Engineer: What is the target?

Analyst: It is elongation factor Tu from Pelagibius, possibly just one domain of the protein that delivers aminoacyl-tRNA to the ribosome. The site combines strands with the loops beside them.

Engineer: The binder is a 120-residue nanobody, and numbering is sequential along each chain rather than by an antibody scheme.

Target: MPQPTPDIEAEIRFLPTEEGGKNIPCRSGYFPNHDFGLPGSLNDARHSFPDVEEVRPGDTVRSEMTFLAPELQRGRLYEGFDFTVQEGNWIVGYGRVTKVLNPDLLQPVG

Starting binder: QVQLQESGGGLVQAGGSLRLSCAASGSISGIDLMGWYRQAPGKEREQVAGINKNDDTRYADSVKGRFTISRDNDTVYLQMNSLKPEDTAVYYCAARVILGRRNLWPTMYWGQGTQVTVSS

Predicted complex (target, then binder):
């Protein structure tokens, strides 16, 4: 079966455990919430970490992300867009969009 | 600036209880997480418990079922029951301040620490 095409590529900085980040490592398939700045709205997305098999707290990694509900981000995203990575309301990392792969999500010029 | 003041440490026999308190003051509106860390002699500092603005909590496996973190406004408590000699350490209150969604490091503020000694 073909794999779903990711919506975005991002650089993710996972906070160290001693700064309140994750207590355990994660792997591709990790499916947390994210705050992309929509009021009262967190957005689930699945991460694929193509460069590593395991991500540890404190790591910075490249991620390919696939949104559960990509329509919430329609026309909103661009390279350099900052967001949080959260488990519920517990912030465990920060992300920055490096590529918008799904063109429906790309912010229009002008 | 955030200032943190711990209290409640001391000497207790194994099986006993202590309650630690940590009051936060200063520019506290940016605190998204408070917690307790501990450091025993010759060991690295470890997270014991944390609580966020939504009162979600997390605990180290070594203290689950024995310790309870709670919050009342700007004061965080750690109820420590069924204490063991292995719990002997300096306990530090910590607060995490996050400056929004930007890709910036959070700022960690630390109390001066309070000694907990559990005798057998």
């Amino acid at each position: 079966m073909p794999q779903p095409t990711p919506d975005i590529e991002a650089e993710i900085r996972f906070l160290p455990t001693e700064e309140g980040g994750k207590n355990i490592p994660c792997r591709s398939g990790y499916f947390p919430n994210h705050d992309f700045g929509l009021p009262g709205s967190l957005n689930d997305a699945r991460h694929s970490f193509p460069d590593v098999e395991e991500v540890r707290p404190g790591d910075t990694v490249r991620s390919e992300m696939t949104f559960l509900a990509p329509e919430l981000q329609r026309g909103r995203l661009y390279e350099g867009f900052d967001f949080t990575v959260q488990e519920g309301n517990w912030i465990v990392g920060y992300g920055r969009v490096t590529k918008v792969l799904n063109p429906d999500l790309l912010q229009p010029v002008g | 600036q955030v200032q943190l003041q711990e209290s409640g440490g001391g000497l207790v026999q194994a099986g006993g209880s202590l309650r630690l308190s940590c009051a936060a003051s200063g520019s506290i509106s940016g605190i998204d997480l408070m917690g307790w860390y501990r450091q025993a002699p010759g060991k690295e500092r470890e997270q014991v418990a944390g609580i966020n603005k939504n009162d979600d909590t997390r605990y180290a496996d070594s203290v689950k079922g024995r310790f309870t973190i709670s919050r009342d406004n700007d004061t965080v408590y750690l109820q420590m029951n069924s204490l063991k000699p292995e719990d002997t350490a300096v306990y530090y209150c910590a607060a995490r301040v996050i400056l929004g969604r930007r890709n910036l490091w959070p700022t960690m503020y630390w109390g001066q620490g309070t000694q907990v000694t559990v005798s057998s």

How should I read the results?

Analyst: Every structure and outcome is computed, so even a plausible binding effect is only a prediction. Each trial is compared with the parent sequence, the best design up to that point.

Engineer: What does Asn52→Tyr do in the binder's CDR2?

Analyst: Predicted binding is sharply reduced. Asn52 rests against the target's Trp90, while the tyrosine variant has no reliable placement on the target. The ring may be too large for that space.

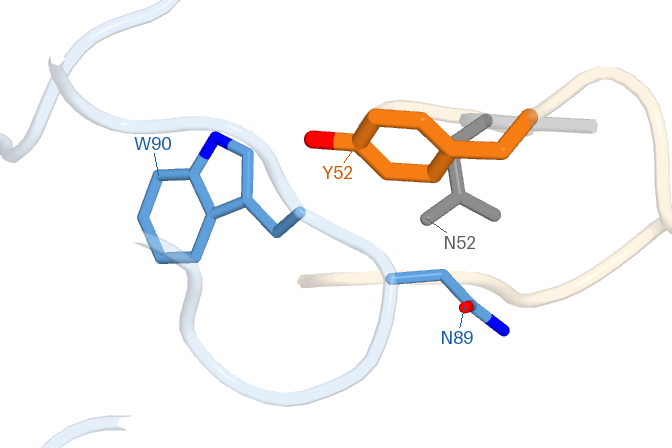
Asn52→Tyr beside target Asn89 and Trp90, with the old side chain gray, the new one orange and target residues blue. Each close-up shows one of several predicted models, with close polar atoms joined by dashes; a bond that most other predictions lack is treated as absent in the text.

Engineer: And Arg96→Val, in CDR3?

Analyst: It ranks far lower. The binder's Arg96 hydrogen-bonds to the backbone of target Glu19, Gly20 and Ile91, bridging two stretches of chain. Valine's side chain cannot make those bonds, and no dependable complex emerges.

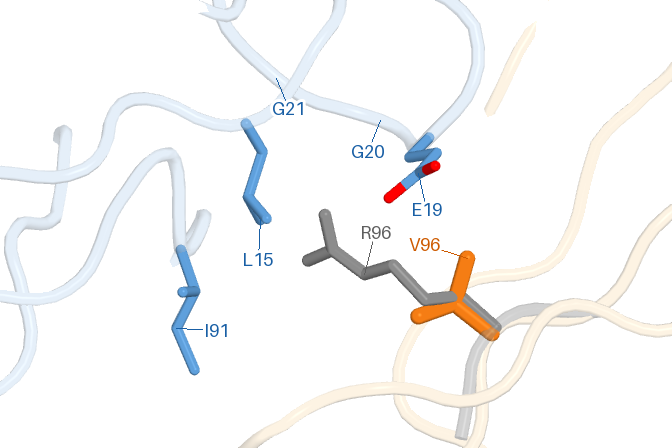
Arg96→Val overlaid on the parent's pose, near target Glu19, Gly20 and Ile91.

Engineer: What about Leu33→Pro in CDR1 together with Arg96→Trp?

Analyst: Predicted binding is greatly reduced, and the pose is uncertain. Leu33 normally lies against target Gly20 and Trp90. Proline could distort CDR1, and tryptophan lacks arginine's array of hydrogen-bond donors, but their effects cannot be separated.

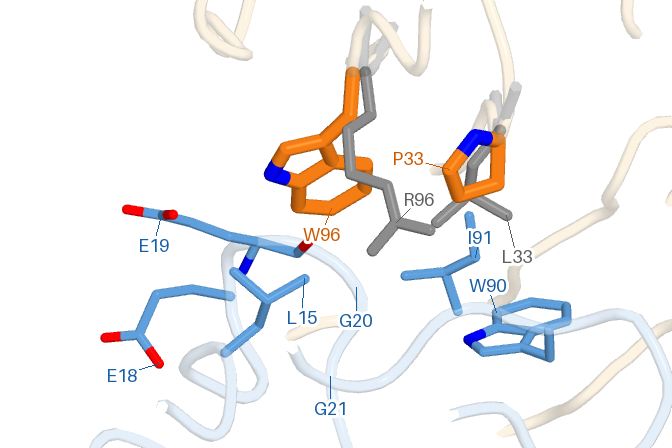
Leu33→Pro and Arg96→Trp overlaid on the parent's pose, near target Glu19, Gly20, Trp90 and Ile91.

Engineer: How does Ile98→Tyr fare in CDR3?

Analyst: That variant ranks lower. Tyrosine keeps isoleucine's contact with target Ile91 and reaches Tyr94 too, but the binder's Arg101 loses touch with target Asp35 and Gly37. The ring may win its extra contact by displacing the loop.

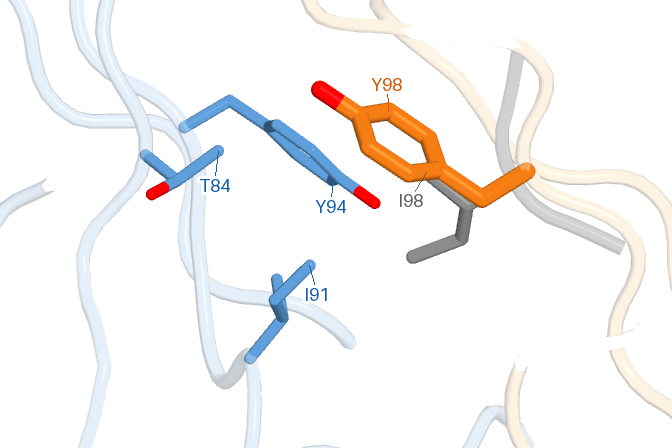
Ile98→Tyr with target Thr84, Ile91 and Tyr94.

Engineer: Suppose Leu33→Thr is paired with Arg96→Pro?

Analyst: The pair ranks far lower, with no trustworthy binding arrangement. Threonine offers target Trp90 less nonpolar surface than leucine, and proline cannot supply arginine's hydrogen bonds. Either could contribute.

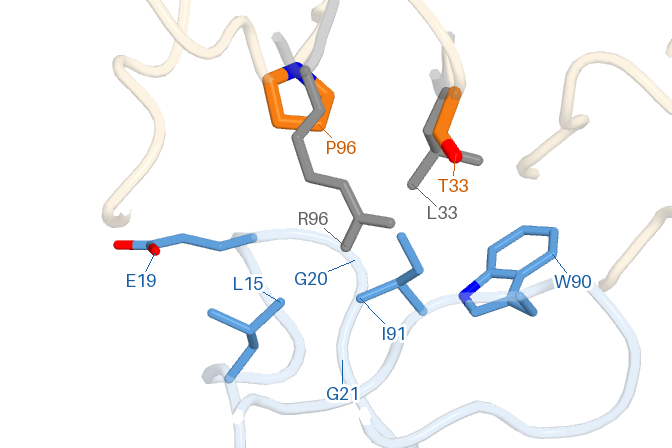
Leu33→Thr and Arg96→Pro overlaid on the parent's pose, near target Glu19, Gly20, Trp90 and Ile91.

Engineer: What happens with Arg96→Lys plus Asn103→Ile, both in CDR3?

Analyst: Predicted binding is again heavily reduced, and the docking is unreliable. Asn103 only grazes target Arg13 and Tyr94, so I suspect the change at 96, though this trial cannot establish that.

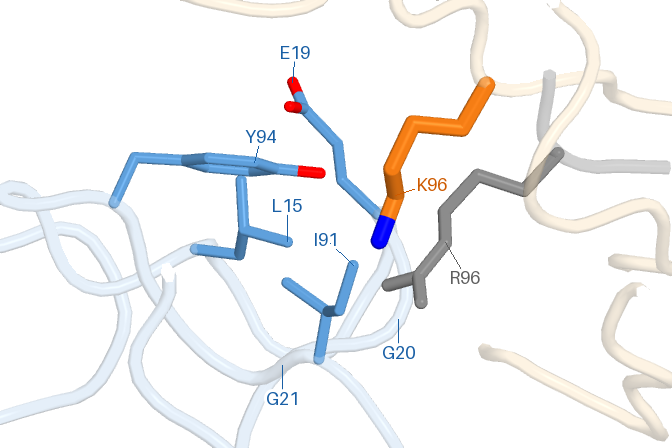
Arg96→Lys near target Glu19, Gly20 and Ile91.

Engineer: And Arg96→Lys alone?

Analyst: It also ranks far lower, without a settled pose, so keeping the positive charge is not enough. Arginine's flat guanidinium group donates hydrogen bonds from three nitrogens, and lysine's single amino group probably cannot span the same target backbone sites.

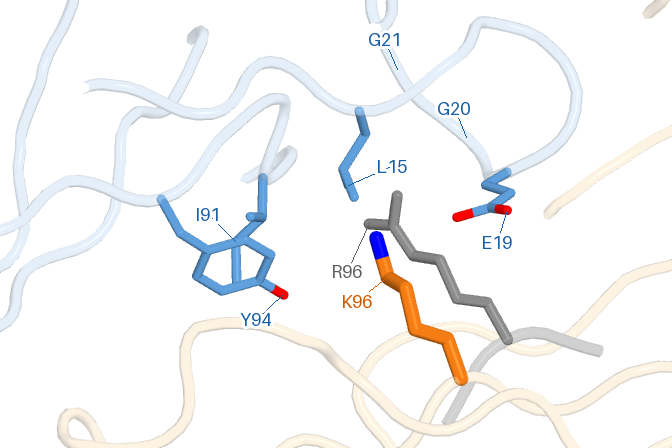
Arg96→Lys with target Leu15, Glu19, Gly20 and Ile91.

Engineer: What do Ile51→Val and Asn54→Asp do in CDR2?

Analyst: Predicted binding is essentially unchanged. Either residue at 51 merely brushes target Trp90. At 54, packing against target Asn89 becomes a hydrogen bond, with no evident net benefit. The starting sequence remains the parent.

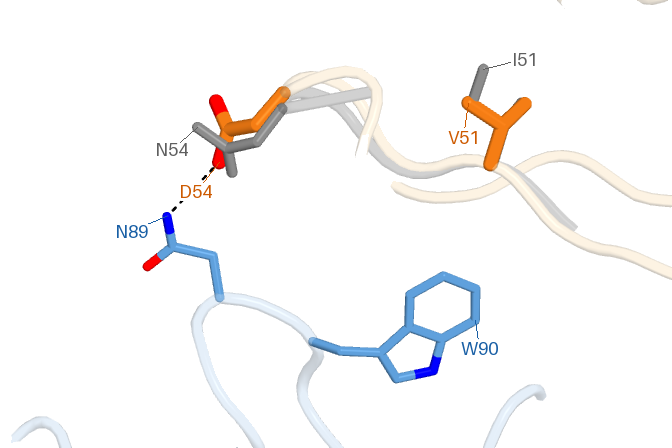
Ile51→Val and Asn54→Asp beside target Asn89 and Trp90.

Engineer: How about Asp56→Glu, in the same loop?

Analyst: Predicted binding is improved, and this becomes the parent sequence. Aspartate hardly reaches target Asn89 and Trp90. Glutamate, one carbon longer, hydrogen-bonds to the backbone of both and packs against Asn89, so reach is the likely advantage. The binder's framework Tyr37 also gains a bond to the backbone of target Thr17, and its Asn103 meets target Tyr94, although its Arg101 leaves target Asp35.

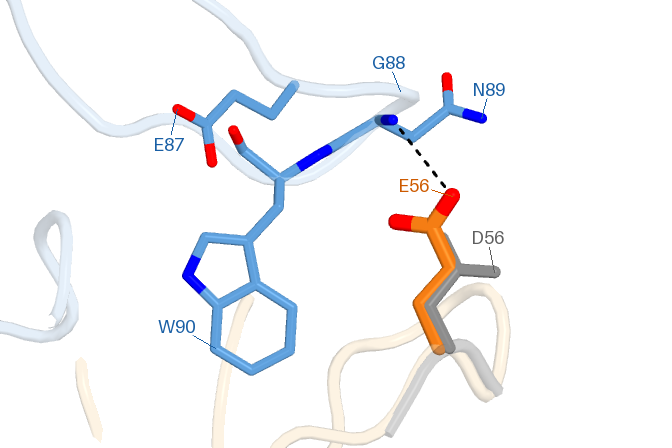
Asp56→Glu with target Glu87, Gly88, Asn89 and Trp90.

Engineer: Staying in CDR2, what about Gly50→Met with Glu56→Tyr?

Analyst: Together they rank far lower. Methionine presses on target Trp90, which glycine scarcely touches. Tyrosine hydrogen-bonds to target Asn89 but gives up glutamate's backbone bonds. New hydrogen bonds appear elsewhere, yet the binder's Arg58 loses its salt bridge to target Glu87. The added bulk may shift the interface, though neither mutation is isolated.

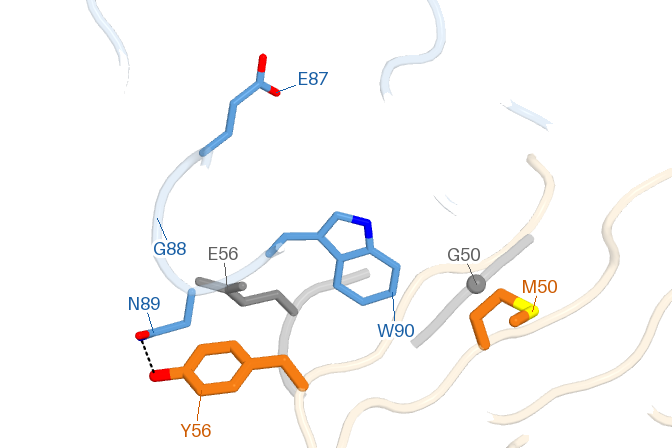
Gly50→Met and Glu56→Tyr with target Glu87, Asn89 and Trp90.

Engineer: What comes of Leu33→Phe?

Analyst: A large reduction in predicted binding. In this parent, leucine contacts target Trp90; phenylalanine touches Gly20 as well, and CDR3 packs more against target Tyr94. However, the binder's Tyr37, Glu56 and Arg96 lose their backbone bonds to target Thr17, Asn89 and Gly20, respectively. The ring plausibly wedges those partners apart.

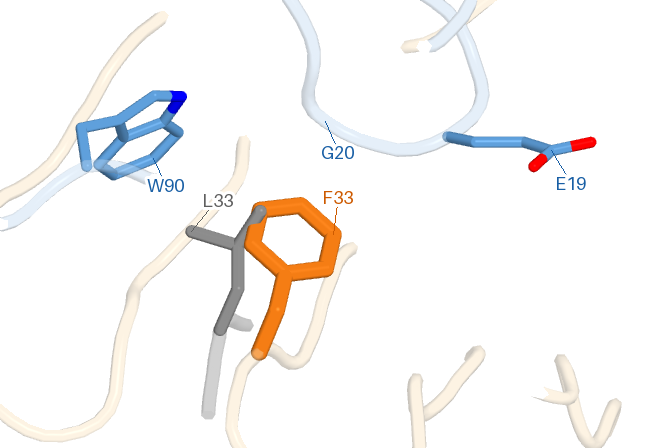
Leu33→Phe beside target Glu19, Gly20 and Trp90.

Engineer: And Leu104→Tyr, in CDR3?

Analyst: This ranks higher and is carried forward. Both residues bond to target Tyr94 through their own backbone, so the benefit seems indirect. The binder's Arg102 now packs against target Phe36 and Gly37 and bonds to the backbone of Asp82, while the binder's Asn103 leaves Tyr94. Tyrosine may favor a better loop shape.

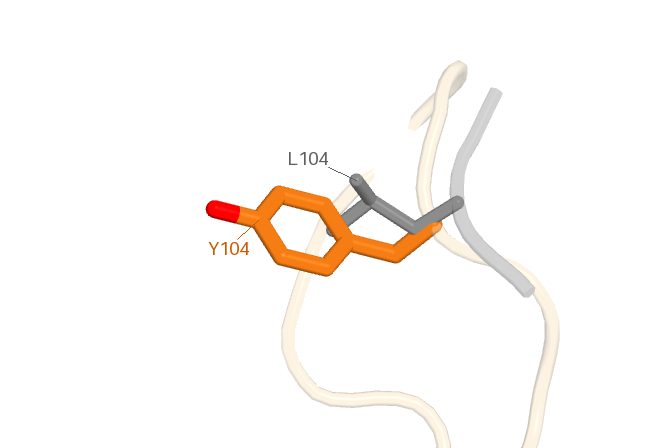
Leu104→Tyr, with no target residue close enough to be drawn.

Engineer: Next door, what does Asn103→Tyr do?

Analyst: Predicted binding is reduced. Asparagine sits against target Asp82, whereas tyrosine hydrogen-bonds to target Glu11 and lies against Arg13, Tyr94 and the target's own Arg96. The binder's Ile98 and Arg101 gain contacts, but its Arg102 loses those it just acquired, which may outweigh the gains.

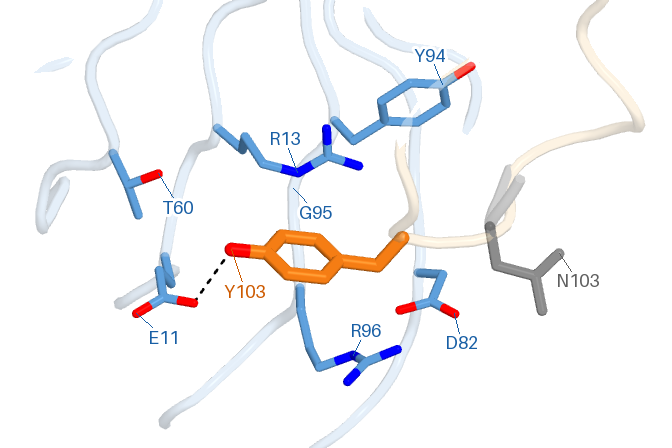
Asn103→Tyr with target Glu11, Arg13, Asp82, Tyr94 and Arg96.

Engineer: How does Pro106→Gly turn out, further along CDR3?

Analyst: It ranks lower. Proline nestles against target Leu15 and Tyr94, while glycine makes no lasting contact. The binder's Arg102 also slips off target Phe36 and Gly37, and its framework Gln47 loses a hydrogen bond to target Asn23. Proline probably provides both nonpolar surface and loop stiffness.

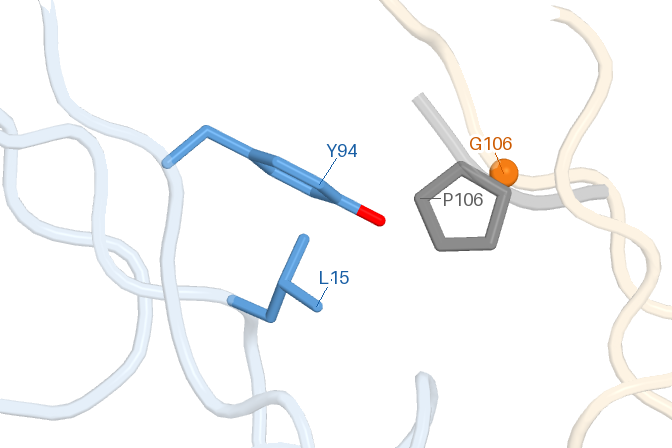
Pro106→Gly with target Leu15 and Tyr94.

Engineer: What about Leu99→Arg with Asn103→Lys, in that same loop?

Analyst: Predicted binding is improved, and both join the parent sequence. Neither residue at 99 contacts the target consistently, lysine packs against target Asp82 as asparagine does, and the binder's Tyr104 loses its bond to target Tyr94. The contacts do not explain the gain. Extra positive charge near an acidic patch might help, but neither mutation can take the credit alone.

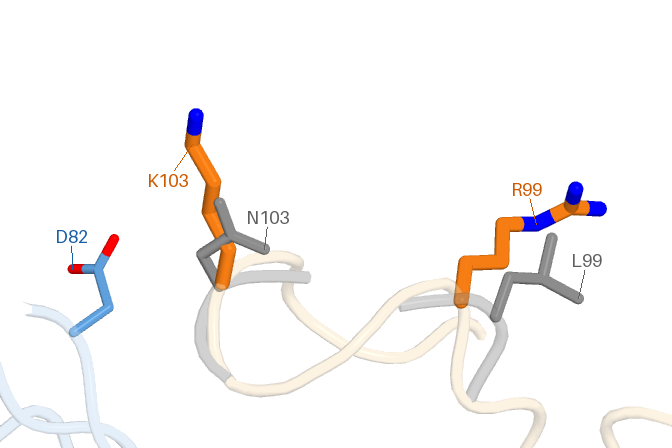
Leu99→Arg and Asn103→Lys, with target Asp82.

Engineer: And Ile98→Leu?

Analyst: It ranks about the same, so Ile98 stays. In this parent, isoleucine only skims target Ile91 and Tyr94. Leucine sits more firmly against Ile91, but the similarly sized side chains appear interchangeable.

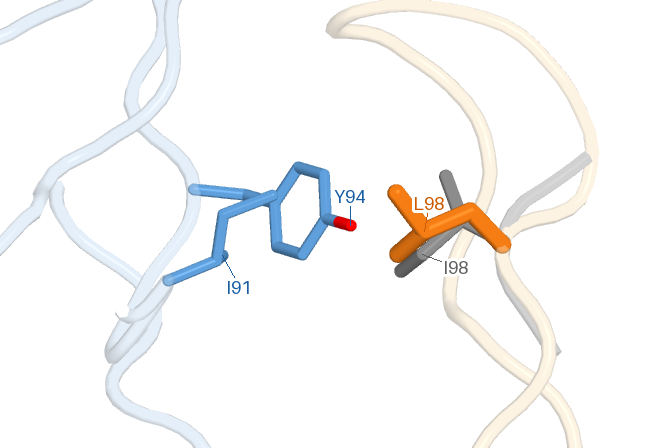
Ile98→Leu beside target Ile91 and Tyr94.

Engineer: Which design is best overall?

Analyst: The one carrying Asp56→Glu, Leu99→Arg, Asn103→Lys and Leu104→Tyr. It ranks far higher than the start, and its interface is predicted with confidence.

Final binder: QVQLQESGGGLVQAGGSLRLSCAASGSISGIDLMGWYRQAPGKEREQVAGINKNDETRYADSVKGRFTISRDNDTVYLQMNSLKPEDTAVYYCAARVIRGRRKYWPTMYWGQGTQVTVSS

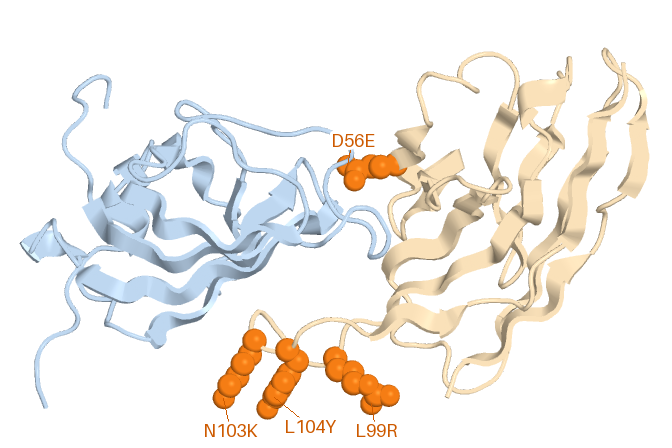
The final complex, with the target pale blue, the binder pale orange and side chains that differ from the start as orange spheres.

Engineer: So what does this target want from a binder?

Analyst: The predictions favor arginine at binder position 96, bonding to the backbone of target Glu19, Gly20 and Ile91; even lysine is a poor substitute. Around target Asn89 and Trp90, they favor modestly sized Leu33 and Asn52, with a glutamate at 56 long enough to reach the backbone. The binder's Arg58 pairs with target Glu87, and its Tyr37 and Gln47 bond to target Thr17 and Asn23.

In CDR3, they favor an aliphatic residue at 98, tyrosine at 104, the Arg99 and Lys103 pair, and proline at 106, which joins Trp105 against target Leu15 and Tyr94. The binder's Arg102 is best kept against the target patch around Phe36 and Asp82. Avoid glycine at 106 and the aromatic replacements at 33, 52, 98 and 103, and be wary of enlarging 50 and 56 together. Here, a new contact is often a poor trade for an established one.